# Fitting a helical minibinder to Alba

This site on the DNA/RNA-binding protein Alba, from Nitrososphaerota, posed a problem of mixed chemistry. Leucine and methionine lay beside serine and threonine, with basic residues around them. A binder had to cover hydrophobic surface while compensating polar groups for the water it displaced.

Target sequence: MILELNLSQKHLQSKETKSSKSPEERDVIFVGTKPIMTYVSATLTQLSTRPTVTIKARGKRITQAVDVSQMIVKRMDSVGYVISDVRISSDSLTSQDGKQRNVSTMEIDISKE

Starting minibinder, 72 residues: NEESERREREERAIIILRFMLDLFRSMSGDEREDFIRIFVEQLKENEGDEEAVRFLLLIIALMLEMMEEENN

Predicted starting complex, target first:
Amino acid sequence: MILELNLSQKHLQSKETKSSKSPEERDVIFVGTKPIMTYVSATLTQLSTRPTVTIKARGKRITQAVDVSQMIVKRMDSVGYVISDVRISSDSLTSQDGKQRNVSTMEIDISKE
Amino acid sequence: NEESERREREERAIIILRFMLDLFRSMSGDEREDFIRIFVEQLKENEGDEEAVRFLLLIIALMLEMMEEENN
Repeated sequence: MILELNLSQKHLQSKETKSSKSPEERDVIFVGTKPIMTYVSATLTQLSTRPTVTIKARGKRITQAVDVSQMIVKRMDSVGYVISDVRISSDSLTSQDGKQRNVSTMEIDISKE
Repeated sequence: NEESERREREERAIIILRFMLDLFRSMSGDEREDFIRIFVEQLKENEGDEEAVRFLLLIIALMLEMMEEENN
């Protein structure tokens, strides 16, 4: 009885911190400077365990994000993989020289229907 | 229900695995080594995700087996 009360108090505290382990960060692939097959492989790995994965890129990396998405869906559309959403925006970023610049951003969702 | 969802995840994993192995089979020896290296790096990035790590270890093992068979 008394030991159960101590366990219950600890259990309540862990409930309040439950959101610190969000899996949503693992279903986003940020396209950077690595070879394109790195991002294709990472996207496919996450798709093996997740129903939807998002490919995100900024600026000139947007072309690579499109290439990654097309390599996947062109070869896997027969098994139901599609681009389910595309989102574009413009972000304000600080460059290495300290200037504020606007940069285009794209997010591409790949899902199995 | 939970059983149906687990079966669907397993089917997706098999589909993805087959696609990756088919892609690997189409590569040259140098491309295959680079591809395997990519998956080894993904192990580090997916540390703590047991399902992803199991998938990555499986595909790395199969790719290495395919390289050994073609070298004979």

Every effect described here came from a computer model's assessment of the interface, so neither structures nor outcomes were measured. Each step mutated the best binder so far, called the working design.

## The faces of helices 1 and 2

Mutating phenylalanine 39 to tryptophan, in helix 2, was predicted to be deleterious. Phe39 had rested against target Ser41, and the indole kept that packing and added a hydrogen bond. Although new bonds formed elsewhere, binder Gln42 lost its hydrogen bond to target Thr45, binder Asp49 its salt bridge to target Arg50, and binder Ile16 its contact with target Tyr81. The larger ring may have shifted the whole interface.

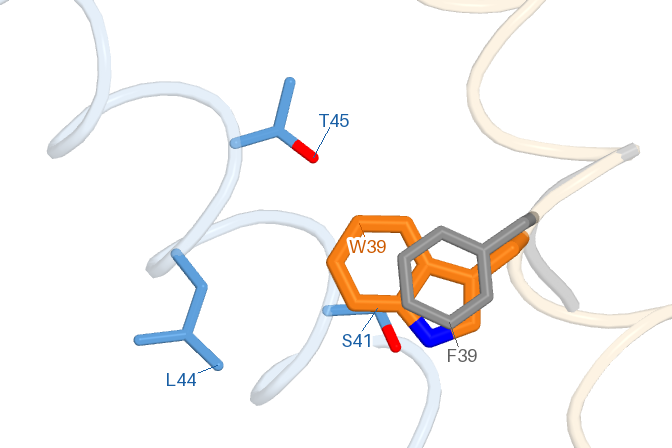
Phenylalanine 39 to tryptophan, with the old side chain overlaid in gray, the new one in orange, and target Ser41, Leu44 and Thr45 in blue. Here and below, any dashes link polar atoms that lie close in one sampled model; only those that persist from model to model count as bonds in the text.

The next step combined isoleucine 15 to tryptophan, in helix 1, with glutamine 42 to tryptophan, in helix 2, and gave a large predicted loss. Ile15 had leaned on target Val79, while Gln42 had fitted against target Ser41 and Ala42 and bonded to Thr45. The variant could not be placed reliably. Crowding by either indole was plausible, but their effects could not be separated.

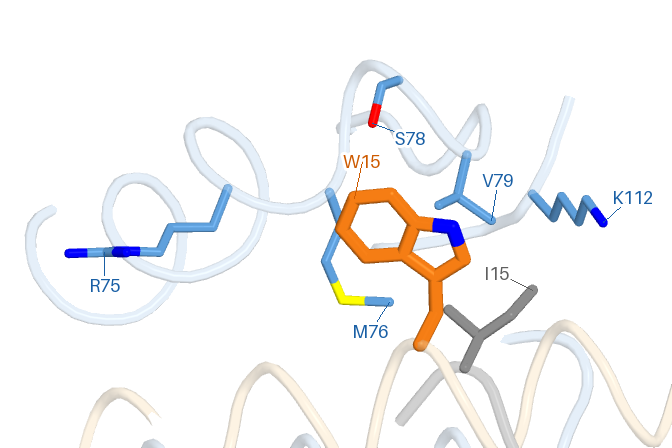
Isoleucine 15 to tryptophan, near target Arg75, Met76, Val79 and Lys112.

Leucine 23 to alanine, in helix 1, together with glutamate 45 to leucine, in helix 2, was expected to reduce affinity. Leu23 had only grazed target Met37 and Arg75, and Glu45 had no consistent partner on Alba. With the variant's placement uncertain, these sparse contacts did not explain the loss.

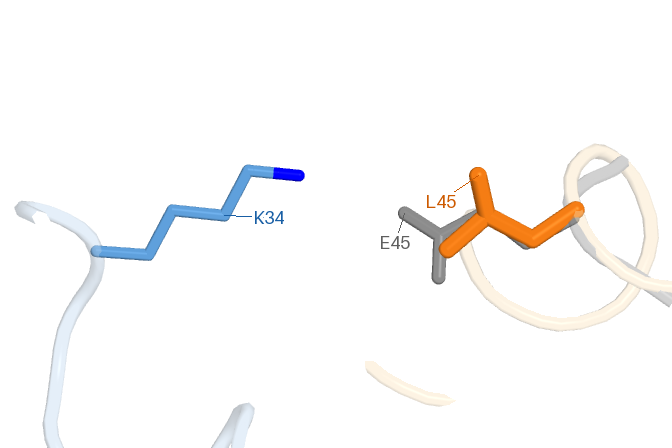
Glutamate 45 to leucine, overlaid on the earlier pose with target Lys34.

Isoleucine 16 to threonine was predicted to be strongly deleterious. From helix 1, Ile16 had nestled among target Leu44, Leu47, Ser48, Met76 and Tyr81, and without it no dependable binding mode emerged. Threonine kept the branched shape but was smaller and carried a hydroxyl, probably a poor exchange in this largely hydrophobic patch.

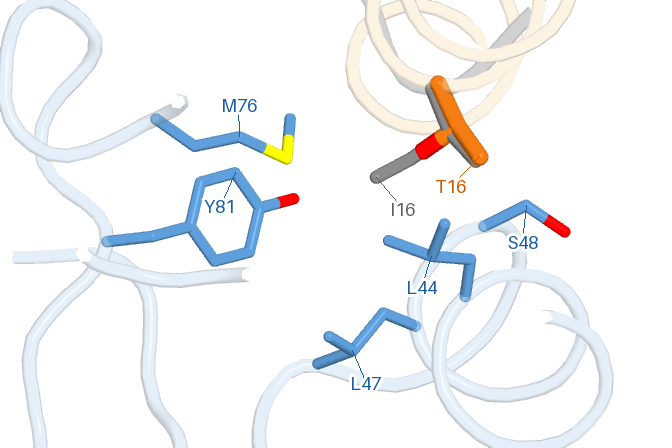
Isoleucine 16 to threonine, overlaid on the earlier pose among target Leu44, Leu47, Ser48, Met76 and Tyr81.

## Polar contacts and the rim

Changing arginine 9 to lysine, early in helix 1, was predicted to be neutral and was not kept. Arg9 had brushed target Ser48, whereas the lysine lay against target Thr49, and binder Asp49 picked up a contact with target Arg26. One flexible cation apparently served as well as another at this edge.

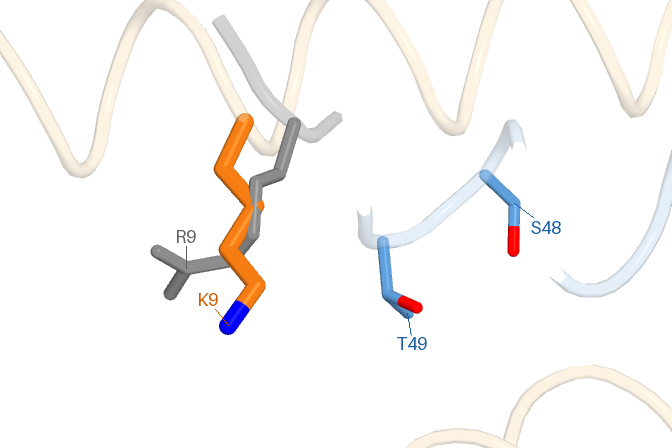
Arginine 9 to lysine, beside target Ser48 and Thr49.

Glutamine 42 to arginine brought a large predicted loss. The helix 2 amide had bonded to target Thr45 while sitting against target Ser41 and Ala42, and the mutant's position was unresolved. Arginine could also donate hydrogen bonds, but was longer and charged. Like the earlier tryptophan pair, this was consistent with limited room here.

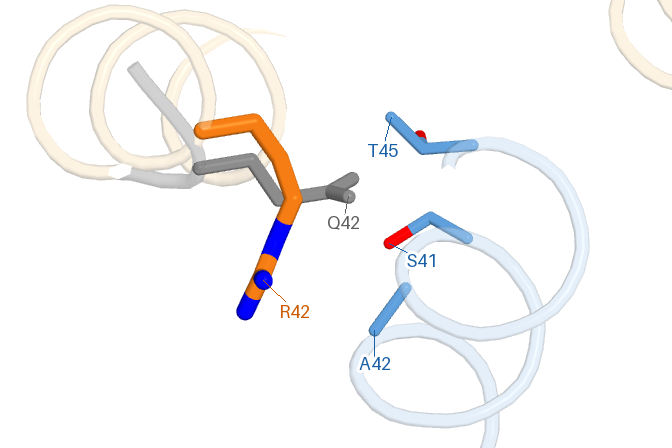
Glutamine 42 to arginine, facing target Ser41, Ala42 and Thr45.

In the loop between helices 2 and 3, aspartate 49 to glutamate was expected to reduce affinity. Asp49 had formed a salt bridge with target Arg50. The mutation kept the charge and added a methylene, so reach or loop geometry probably mattered, although there was no trustworthy model of the new contacts.

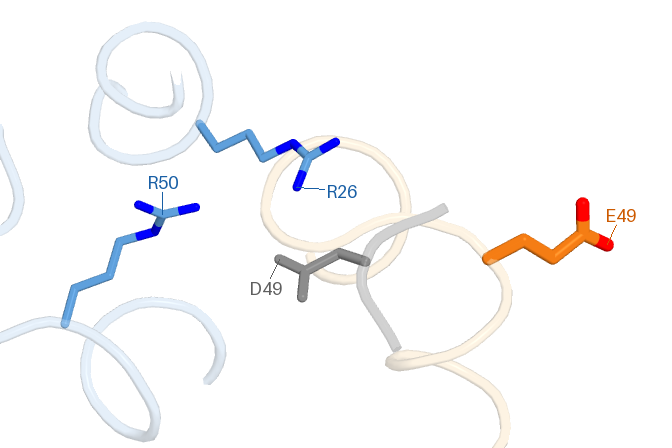
Aspartate 49 to glutamate, overlaid on the earlier pose with target Arg26 and Arg50.

Alanine 13 to serine, in helix 1, and glutamate 51 to lysine, in helix 3, together left predicted affinity about unchanged. Ala13 had skimmed target Ser48, and the serine hydrogen-bonded to that residue's backbone. Binder residue 51 stayed in marginal contact with target Thr49 despite its reversed charge. The new bond may merely have replaced one to water, and neither mutation was retained.

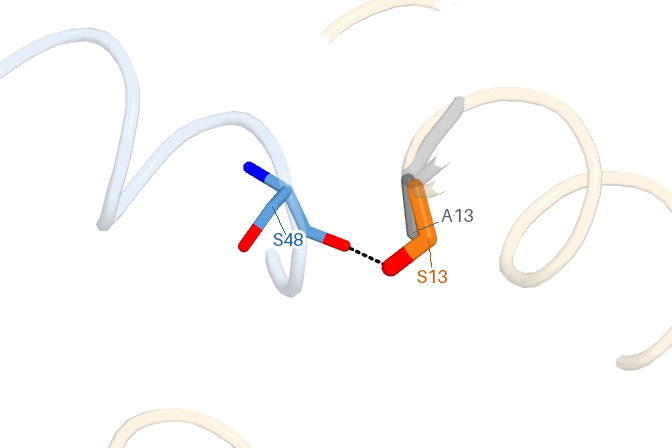
Alanine 13 to serine, with the old binder overlaid on the new pose beside target Ser48.

Leucine 23 to alanine, now made alone, was predicted to be deleterious, so it could have accounted for the loss in the earlier pair. The leucine's faint contacts with target Met37 and Arg75 offered little explanation, and the variant had no well-defined placement. Leu23 may have supported the binder's own helix packing.

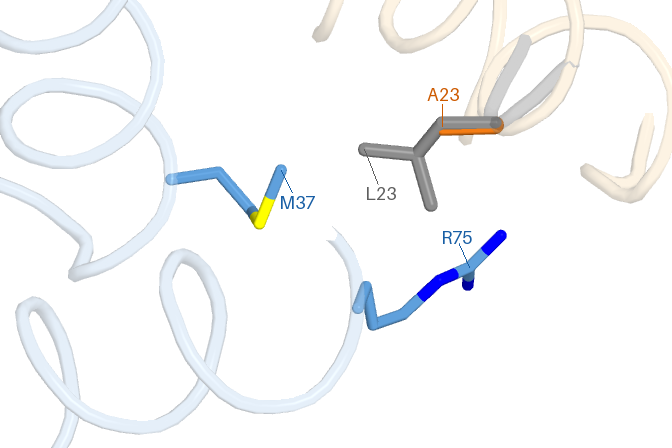
Leucine 23 to alanine, overlaid on the earlier pose near target Met37 and Arg75.

## Around target Thr45 and Ser48

Phenylalanine 55 to tryptophan, in helix 3, produced a predicted loss. Both rings lay against target Thr45 and Ser48, so the contacts did not account for the difference. The extra bulk found no new partner.

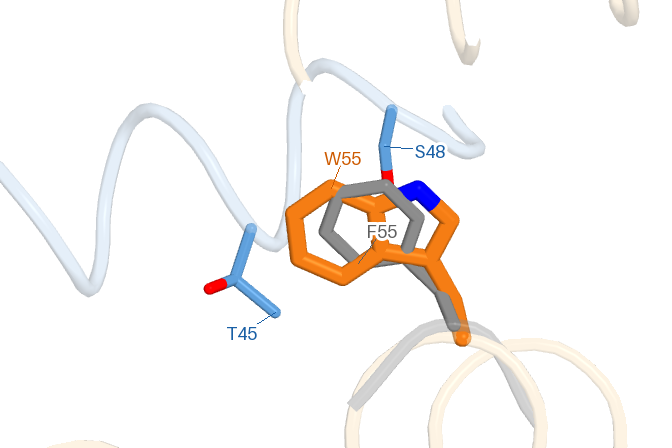
Phenylalanine 55 to tryptophan, with the old binder overlaid on the new pose at target Thr45 and Ser48.

One turn away, alanine 52 to threonine was expected to enhance affinity. Ala52 had just reached target Thr49, while the threonine also lightly touched target Thr45 and Gln46, and binder Met20 gained packing against Thr45. A slightly larger, hydroxyl-bearing side chain may have filled this polar gap better. Thr52 entered the working design.

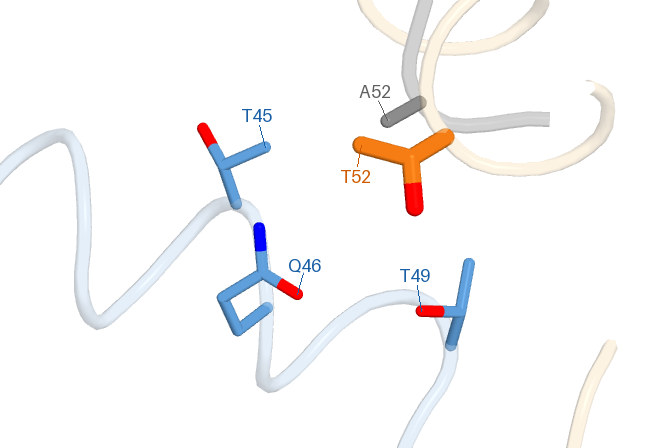
Alanine 52 to threonine, opposite target Thr45, Gln46 and Thr49.

On that background, arginine 9 to proline was predicted to be deleterious. Arg9 had made glancing contact with target Ser48 and Thr49, and proline reached only Ser48. Since lysine had been tolerated, the likelier cause was the backbone, where proline lacked the amide hydrogen that helix 1 needed, though the lost charge could have contributed.

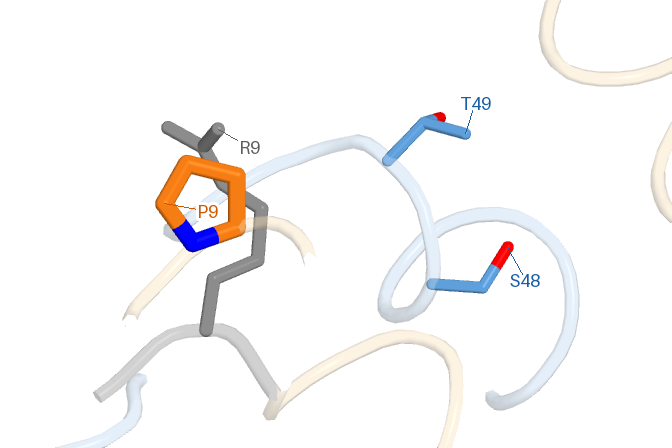
Arginine 9 to proline, beside target Ser48 and Thr49.

Methionine 20 to lysine, also in helix 1, was expected to reduce affinity sharply. Met20 had covered target Leu44 and Thr45, and the mutant yielded no convincing complex. Lysine was similar in length, but burying its charge against a leucine would presumably have been costly.

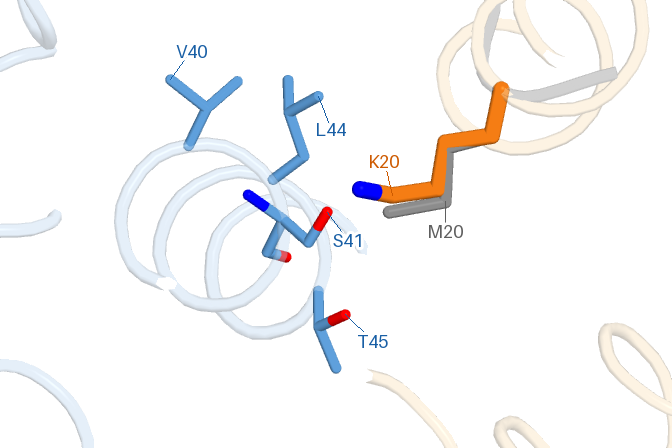
Methionine 20 to lysine, overlaid on the earlier pose with target Val40, Ser41, Leu44 and Thr45.

Pairing aspartate 49 to glutamate with phenylalanine 55 to leucine gave a predicted loss. The loop glutamate kept the salt bridge to target Arg50 and added one to Arg26. Leu55, however, lost target Thr45 and scarcely reached Ser48, while binder Ile16 parted from target Leu47 and Tyr81. New contacts from binder Arg12 and Ile15 evidently did not compensate. Because Glu49 alone had been unfavorable earlier, the leucine's share remained unclear.

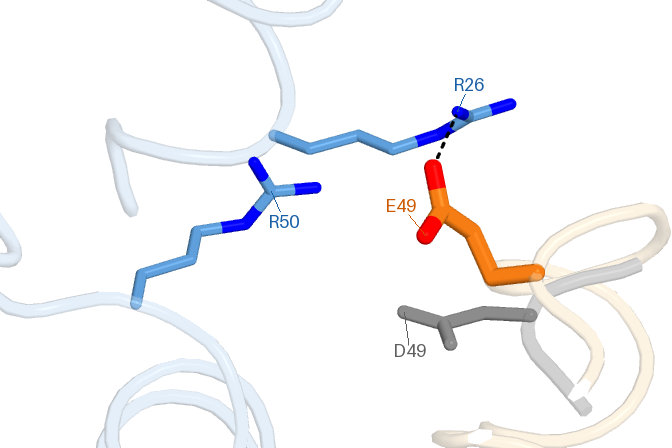
Aspartate 49 to glutamate, with target Arg26 and Arg50.

## Target Ser41 and the patch around Leu44

Phenylalanine 39 to asparagine, with glutamate 51 to asparagine, was predicted to be beneficial. On helix 2, Asn39 replaced ring packing against target Ser41 with a hydrogen bond. Binder Phe35 and Gln42 also engaged that serine, by packing and hydrogen bonding respectively. On helix 3, Asn51 touched target Thr49 more loosely than Glu51 had in the working design, and binder Met20 lost target Thr45. A compact amide may have let helix 2 settle where tryptophan had not, but neither mutation was tested alone. Both were carried forward.

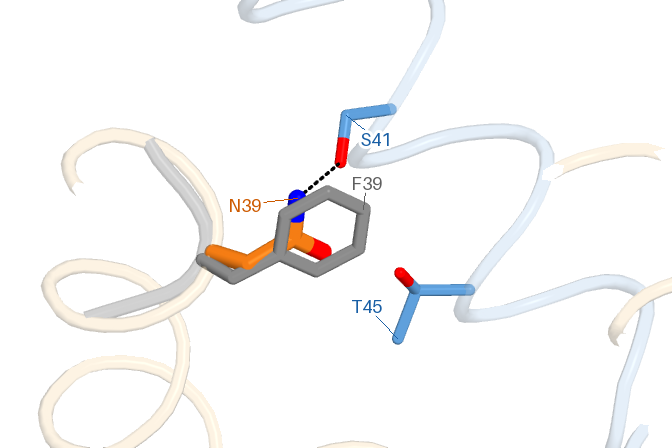
Phenylalanine 39 to asparagine, facing target Ser41 and Thr45.

Isoleucine 16 to tryptophan plus asparagine 39 to threonine led to a large predicted loss. Ile16 had occupied the patch around target Leu44, Leu47 and Met76, and Asn39 had bonded to target Ser41. The indole may have been too bulky, or the threonine too short, but no reliable arrangement emerged and the blame could not be divided.

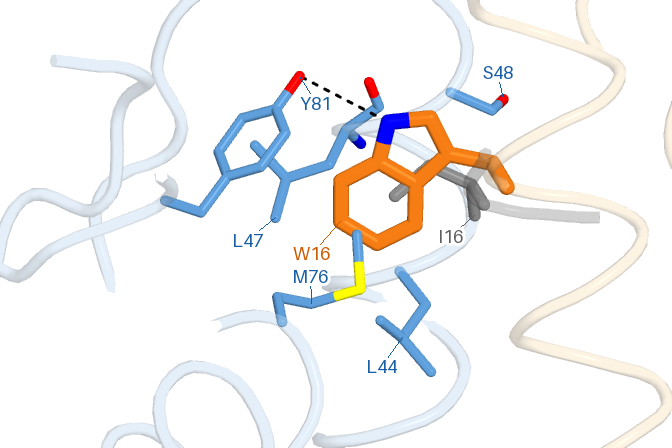
Isoleucine 16 to tryptophan, among target Leu44, Leu47, Ser48, Met76 and Tyr81.

Phenylalanine 19 to leucine, in helix 1, was expected to reduce affinity. The ring had spanned target Leu44, Arg75 and Met76, whereas leucine held only Met76. Binder Leu23 gained packing against Arg75, but binder Arg12 lost target Lys112, and the backbone of binder Glu47 lost its bond to target Arg26. This position seemed to need the ring's breadth as well as its hydrophobicity.

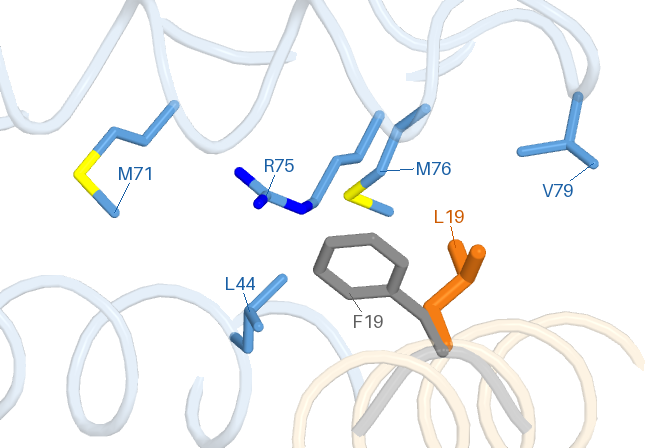
Phenylalanine 19 to leucine, near target Leu44, Met71, Arg75, Met76 and Val79.

## The whole interface

The best design carried alanine 52 to threonine, phenylalanine 39 to asparagine and glutamate 51 to asparagine. It showed a large predicted gain over the start, and its interface was modelled with confidence.

Final sequence: NEESERREREERAIIILRFMLDLFRSMSGDEREDFIRINVEQLKENEGDENTVRFLLLIIALMLEMMEEENN

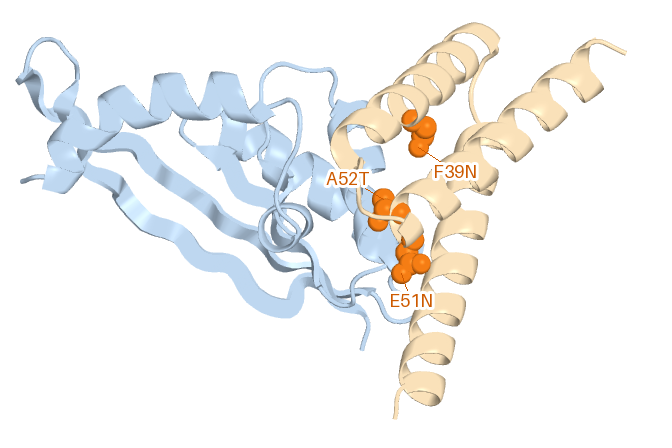
The final complex, with Alba in pale blue, the binder in pale orange and the mutated side chains as orange spheres.

The predictions favored a hydrophobic face on binder helix 1: Ile16 in the patch formed by target Leu44, Leu47, Met76 and Tyr81, aromatic Phe19 reaching target Arg75, uncharged Met20 over Leu44, and Leu23 beside target Met37.

Opposite Alba's hydroxyl groups, they favored neutral polar side chains of modest size. In the final model, binder Asn39 bonded to target Ser41, binder Gln42 to target Ser41 and Thr45, and binder Thr52 to target Thr49. The short carboxylate of binder Asp49 suited target Arg50, and phenylalanine remained preferred at binder position 55.

They argued against polarity at binder position 16, positive charge at 20 or 42, smaller side chains at 19 or 23, tryptophan at 39 or 55, and proline at 9. An added hydrogen bond or salt bridge did not ensure a predicted gain, particularly when packing around binder Ile16 was lost.